Interviewer: The target is the putative fatty acyl-CoA reductase CG5065 from Ixodes scapularis.

Target sequence: MAGEIDMLILQAVPRNVKYSKVQRFYQDEVIFITGATGFLGKALLEKLLRSCPGIERIYLLIRPKRDFSPTRRLELLLRSACFERLRQECPSSLNKLVVVDGDIREEKLGLKSGDYERLASDVSMVFHTAADVRFNQSLRNAVKINMEGTKHVLDLCHHIKKMKAVVHVSTAFAHSDLDALEERVYPSTVKPDDIISLTK

Starting nanobody, numbered sequentially: QVQLQESGGGLVQSGGSLRLSCAASRNILFFKIMGWYRQAPGNQRELVASIGRLDSTNYVDSVKGRFTISRDIAENTVYLQMNSLNPEDTAVYYCKGEERFRGKDYDYWGKGTQVTVSS

Structure prediction before any mutation:
């Protein structure tokens, strides 16, 4: 887990960059994360906030769930054991988090137009993590949701004015359905469409 | 353009309660902090209470235990519940939204609402 999260953070940075330059790579950057409430997403979020203190802001796509608003869902997440170290050592870092109410299954991520435009203007890095597979979902349905969500995230990436990096984190599916999935580092000169073509 | 509109002020007897509302014209989660300030005649405007993105709250000592700041994200509204009011709470109350983004600070103020506490 920790090694995998470190690799995700390093994946956005050009190869052979020293760790101190990794923190500089993230300095003053605005990040958009999908799937932050999921298993990998929450570990990624915690590590980014703790290891890259120069990050300006992290936007979190969180949909409401049952009776829980997106803000309430974030509050519950941040109270969990995963964030205990961050709460005690760097509580002010949590002020960098901004929830945007949306849903990766919807066109334009289900965001209000003002929120969508704000993301397109502010964001320079995107971490798209796959939706968690739950015991009440079929594998086929989980694959469909992740593919549609990826399309919607990449549509946003096409509208992002200062794109610097896109990291796509997907869960491994049964290999009978897909080849092994790869996490890729995409430099700022690579367009999102090119990235998707390489992974499909 | 950001607009903040206060309401809920008025005249109340000592020991009474009022609830102030501040309606914002945009998503209040984009503010780093929102707060209530007050200004009595002849005095400088002072912070009363503030609330951050994760519902972290701060209060000036004179209102602790009597005032509660809260918000409703869906309604883009911040509230100040004021209990056990005394005449020293008499002031114009202003809503403020603060955004810090890429090294720049952006401050937005409402027009204010009068609170008068009679003895």
């Amino acid at each position: 887990m920790a090694g995998e999260i470190d690799m995700l953070i390093l994946q956005a940075v050009p190869r052979n960059v020293k760790y101190s330059k990794v923190q500089r790579f993230y300095q003053d950057e605005v990040i958009f994360i999908t799937g932050a409430t999921g298993f990998l997403g929450k570990a990624l979020l915690e590590k980014l906030l703790r290891s890259c203190p120069g990050i300006e802001r992290i936007y979190l796509l969180i949909r409401p769930k049952r009776d829980f608003s997106p803000t309430r869902r974030l509050e519950l997440l941040l109270r969990s054991a995963c964030f205990e170290r961050l709460r005690q050592e760097c509580p002010s870092s949590l002020n960098k988090l901004v929830v945007v109410d949306g849903d990766i299954r919807e066109e334009k991520l289900g965001l209000k137009s003002g929120d969508y435009e704000r993301l397109a203007s502010d964001v320079s890095m995107v971490f798209h993590t796959a939706a968690d597979v739950r015991f009440n979902q079929s594998l086929r349905n989980a694959v469909k949701i992740n593919m549609e969500g990826t399309k919607h995230v990449l549509d946003l990436c096409h509208h992002i004015k200062k794109m610097k990096a896109v990291v796509h984190v997907s869960t491994a599916f049964a290999h009978s359905d897909l080849d092994a999935l790869e996490e890729r580092v995409y430099p700022s000169t690579v367009k999102p469409d090119d990235i998707i073509s390489l992974t499909k | 353009q950001v607009q903040l509109q206060e309401s809920g002020g008025g005249l109340v007897q000592s020991g009474g309660s009022l609830r102030l509302s501040c309606a914002a014209s945009r998503n209040i989660l984009f503010f780093k902090i929102m707060g209530w300030y007050r200004q009595a005649p002849g005095n400088q405007r002072e912070l009363v209470a503030s609330i951050g993105r994760l519902d972290s709250t701060n209060y000036v000592d004179s209102v602790k235990g009597r005032f509660t700041i809260s918000r409703d994200i869906a309604e883009n509204t911040v509230y100040l519940q004021m209990n056990s009011l005394n005449p020293e709470d008499t002031a114009v109350y202003y809503c403020k939204g603060e955004e810090r983004f890429r090294g720049k600070d952006y401050d937005y103020w409402g027009k204010g609402t009068q609170v008068t506490v009679s003895s």

Designer: The structures are modeled, so every effect on binding is a prediction, not a measurement.

Interviewer: In which direction do L54Y in CDR2 and F101W in CDR3 push predicted binding?

Designer: Neither way, so the starting design stays. Y54 keeps leucine's contact with target L74 and trades L78 and L94 for packing and a backbone hydrogen bond with L97. W101 leaves target V30, E56 and R57, lying against R118 and hydrogen-bonding to D122. Gains and losses may cancel.

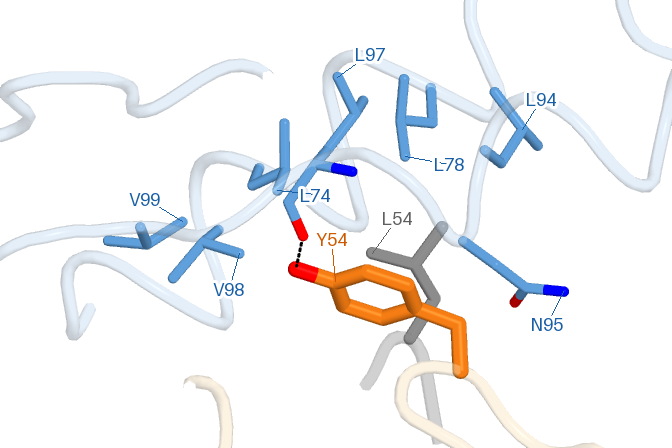
L54Y near target L74, L78, L94 and L97, with the old side chain gray, the new one orange and target residues blue. Throughout, dashed lines are the polar contacts of just the one model drawn; the description keeps to bonds found in a majority of the models.

Interviewer: Would you expect E99Q with F101I, both in CDR3, to destabilise the complex?

Designer: Yes, it is likely destabilised, and no reliable pose emerges. Binder E99 forms salt bridges with target R57 and R118, which neutral glutamine cannot do. That may be the cost, though F101 changes too.

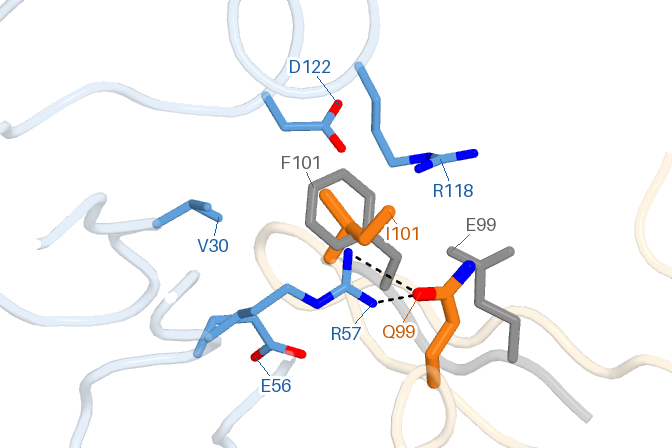
E99Q and F101I near target V30, E56, R57, R118 and D122.

Interviewer: Do N27K and L29P in CDR1 reduce predicted affinity?

Designer: Yes, they reduce it, and the binder's placement becomes uncertain. N27 normally hydrogen-bonds to target D115, while L29 rests against target V99. Lysine could miss that bond, or proline could distort the loop.

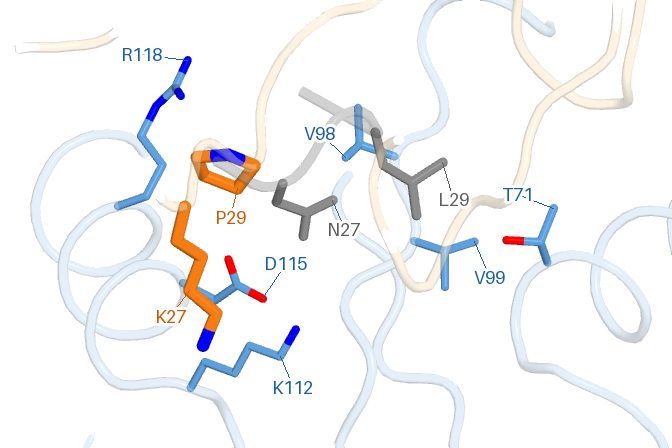
N27K and L29P laid onto the earlier design's pose, near target V99 and D115.

Interviewer: Is the F101L variant predicted to bind less well than the best design so far?

Designer: No, far better, and it takes over. Phenylalanine touches target V30, E56, R57 and D122, whereas leucine keeps just D122. Binder R102 gains a hydrogen bond to target S121's backbone, although the bridge from binder E99 to R57 goes. The contacts don't explain so large a gain; perhaps a smaller side chain lets CDR3 settle more comfortably.

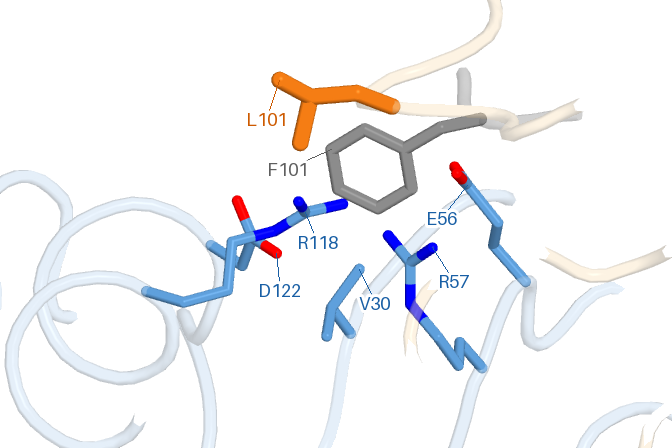
F101L near target V30, E56, R57 and D122.

Interviewer: Say whether R53Y in CDR2 raises predicted binding.

Designer: It doesn't; it lowers it. Tyrosine keeps the contact with target V98 and replaces arginine's charge clash with target R57 by a hydrogen bond. But the bond to target N95's backbone disappears, and it may matter more than the repulsion.

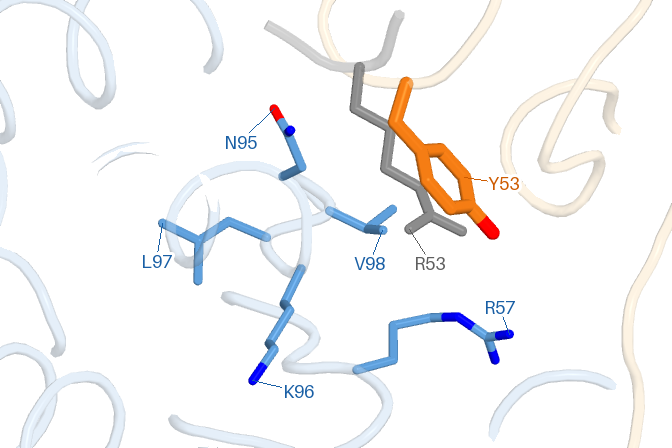
R53Y near target R57, N95 and V98.

Interviewer: What happens to binding with R26S in CDR1 and D55G in CDR2?

Designer: It probably improves, and both mutations carry forward. R26 sits near target R118 and D55 near target E75, each facing its own charge. Neither replacement makes a lasting contact, so relief of repulsion is a plausible reason. Target R57 also regains its bridge to binder E99 and hydrogen-bonds to binder F30's backbone.

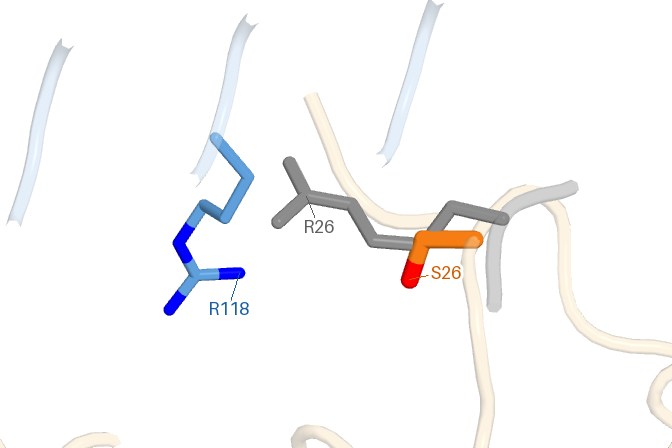
R26S near target R118.

Interviewer: Which way do R53F and E99S push predicted binding?

Designer: Sharply downward, with no dependable pose. Phenylalanine cannot make R53's hydrogen bond to target N95, and serine cannot replace the salt bridges to target R57 and R118. Either loss could be responsible.

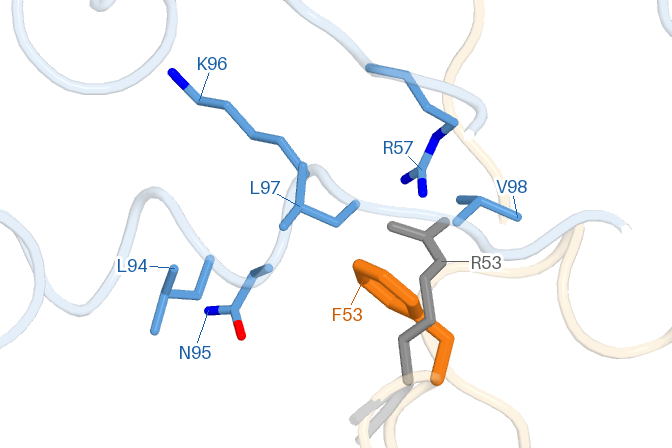
R53F near target R57, N95 and V98.

Interviewer: Would you expect L101V to destabilise the complex?

Designer: No, stability likely stays about the same, and leucine remains. Where leucine rests on target D122, the shorter valine only grazes it, along with E56, R57 and R118. Target R57 loses its bonds to binder F30 and E99, apparently at little net cost.

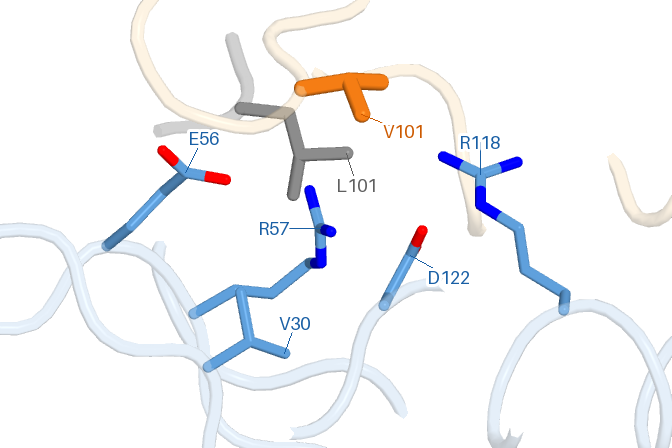
L101V near target E56, R57, R118 and D122.

Interviewer: Does F30W in CDR1 reduce predicted affinity?

Designer: Yes, greatly. Tryptophan lies against the same target residues as phenylalanine: Y59, V98, D115 and R118. However, its backbone no longer bonds to target R57, and binder N27 loses its bond to D115. The larger ring may nudge the loop out of position.

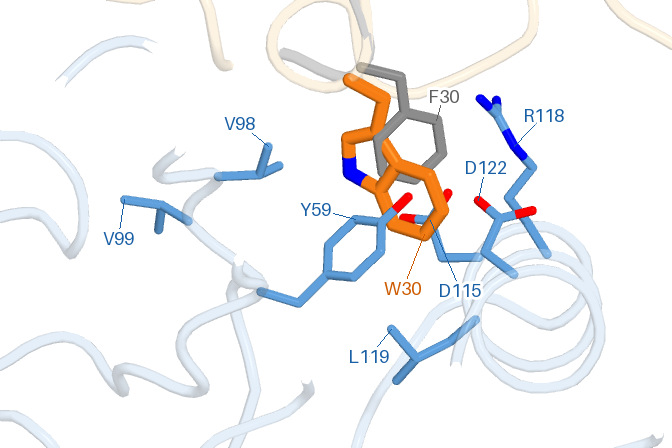
F30W near target Y59, V98, D115 and R118.

Interviewer: Is the variant with S26Q and, in CDR3, E98H predicted to bind less well than the best design so far?

Designer: No, better, so both are kept. Glutamine reaches target R118 with a hydrogen bond that serine lacks, and without the original arginine's positive charge. Binder position 98 makes no stable contact before or after, while the backbone of framework A74 gains a bond to target K112. Q26 offers the more visible explanation, but the two mutations aren't separated.

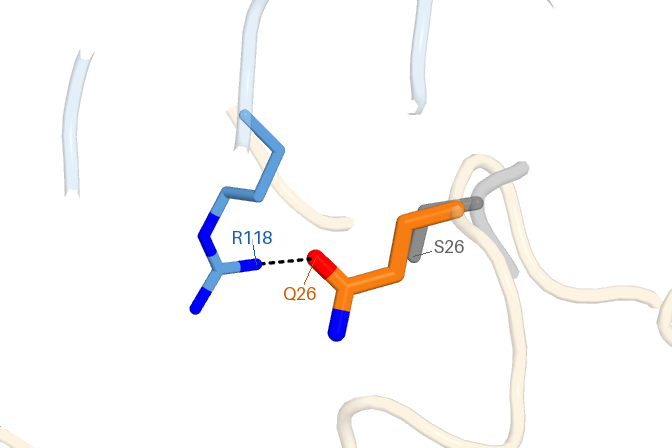
S26Q near target R118.

Interviewer: Say whether L29K with E99Q raises predicted binding.

Designer: It doesn't; it lowers it steeply, leaving the pose unresolved. L29 only brushes target T71, V98 and V99, a mostly nonpolar patch that may disfavor lysine. Glutamine again removes the charge that pairs with target R57 and R118.

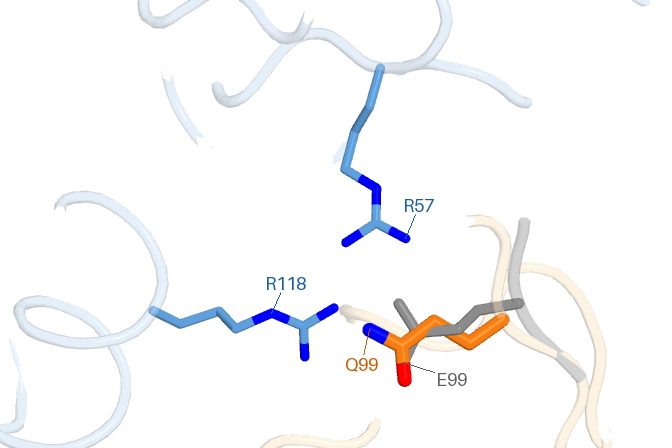
E99Q laid onto the earlier design's pose, near target R57 and R118.

Interviewer: What happens to binding when the binder carries F30L and, in CDR3, G103Y?

Designer: It probably deteriorates badly. Leucine keeps target Y59 and R118 but loses V98, D115 and the backbone bond to R57. Y103 packs against and hydrogen-bonds to target D28, which glycine hardly reaches, while binder L101 leaves target D122. Leucine may underfill the site, though tyrosine could also disturb CDR3.

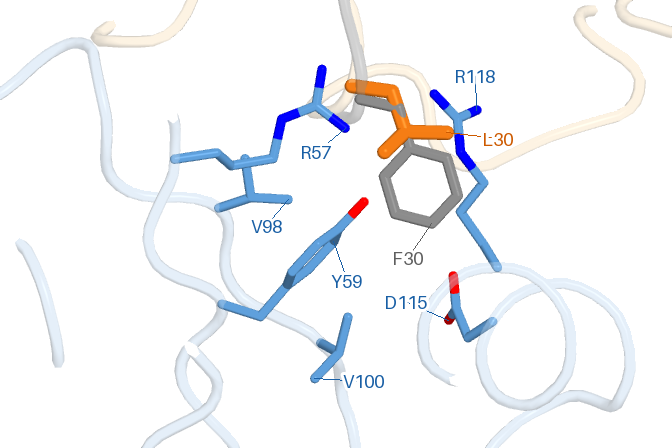
F30L near target R57, Y59, V98, D115 and R118.

Interviewer: In which direction do S56T in CDR2 and D105N in CDR3 push predicted binding?

Designer: It stays about level, and neither is adopted. Neither position has a persistent target contact before or after. Binder A74 loses its bond to target K112, which suggests that bond is dispensable.

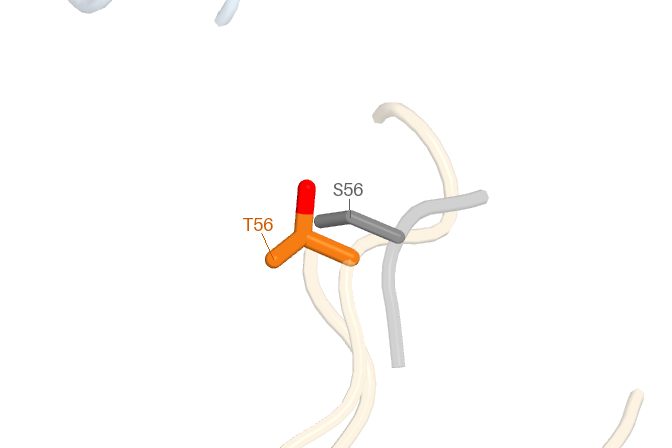
S56T, with no target residue close enough to draw.

Interviewer: Would you expect L29I with F30Y to destabilise the complex?

Designer: Yes, likely by a lot. I29 packs more firmly against target V98 than leucine does. Y30 keeps most of phenylalanine's contacts and hydrogen-bonds to target D115. Framework I73 and A74 lose target T71 and K112, but the contacts don't readily explain such a drop. The added hydroxyl may crowd a snug site.

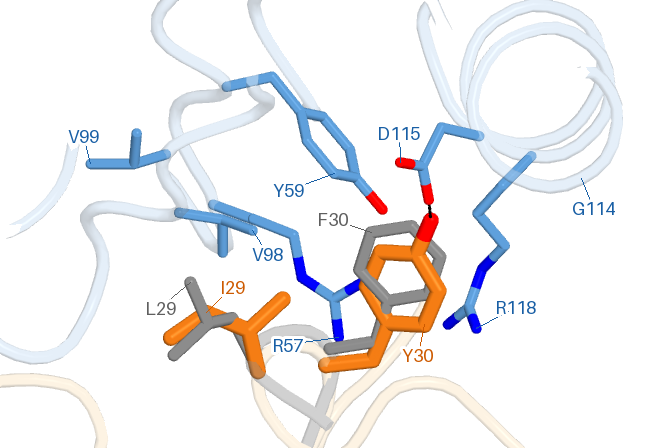
L29I and F30Y near target R57, Y59, V98, D115 and R118.

Interviewer: Do E99I and R100L in CDR3 reduce predicted affinity?

Designer: Yes, severely, and no convincing pose remains. R100 only skims target E56 and R57, whereas E99 bridges R57 and R118. Swapping that acid for a hydrophobic side chain is the likelier culprit, though it isn't isolated.

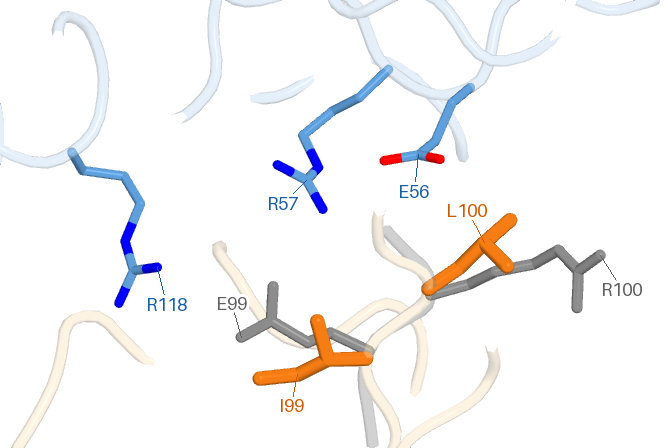
E99I and R100L near target E56, R57 and R118.

Interviewer: Is the variant with E99T and L101F predicted to bind less well than the best design so far?

Designer: Yes, far less well. Threonine loses both salt bridges and scarcely reaches target R57. F101 still meets target D122 but lacks L101's backbone bond to E56. Binder F30 also loses target R57, Y59 and V98, so the disruption seems to spread to CDR1.

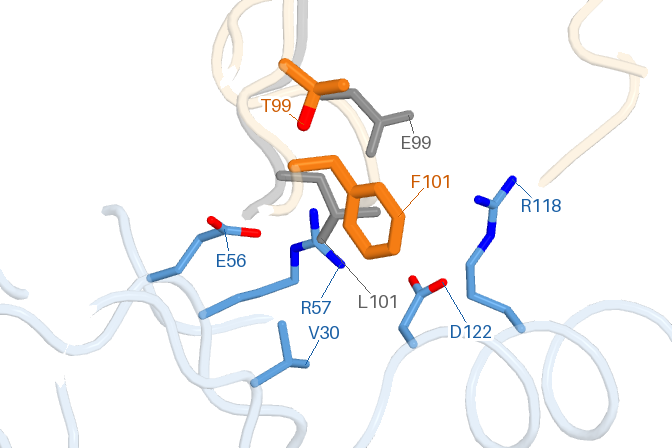
E99T and L101F near target E56, R57, R118 and D122.

Interviewer: Which design comes out best overall?

Designer: The one from round ten, carrying R26Q, D55G, E98H and F101L. It is predicted to bind far better than the start, with a confidently modeled interface.

Final sequence: QVQLQESGGGLVQSGGSLRLSCAASQNILFFKIMGWYRQAPGNQRELVASIGRLGSTNYVDSVKGRFTISRDIAENTVYLQMNSLNPEDTAVYYCKGHERLRGKDYDYWGKGTQVTVSS

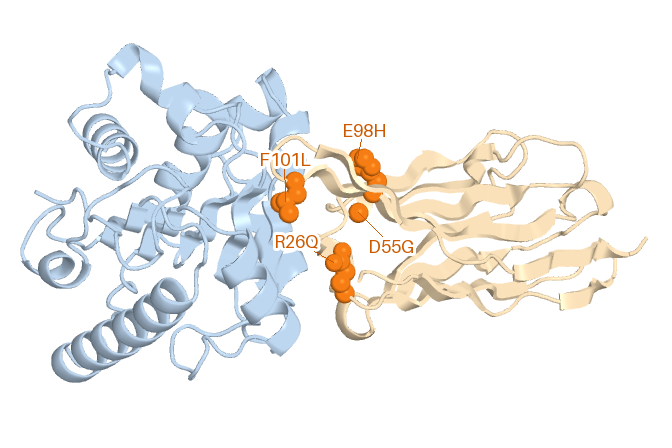
The final complex, with the target pale blue, the binder pale orange and side chains that differ from the start as orange spheres.

Interviewer: What does this target want from a binder?

Designer: The predictions favor phenylalanine at binder position 30, against target Y59, V98, D115 and R118, and glutamate at 99, bridging target R57 and R118. Every variant replacing either fares worse, although only F30W is a lone mutation. They also favor a modest aliphatic side chain at 101, leucine or valine, over an aromatic ring, and arginine over tyrosine at 53, reaching target N95's backbone.

Around that core, binder Q26 and N27 supply neutral hydrogen bonds to target R118 and D115, L54 covers target L78 and L94, and R102 pairs with target E29. The predictions argue against resizing F30 or neutralising E99 and, more tentatively, against a positive charge at binder 26 or a negative one at 55.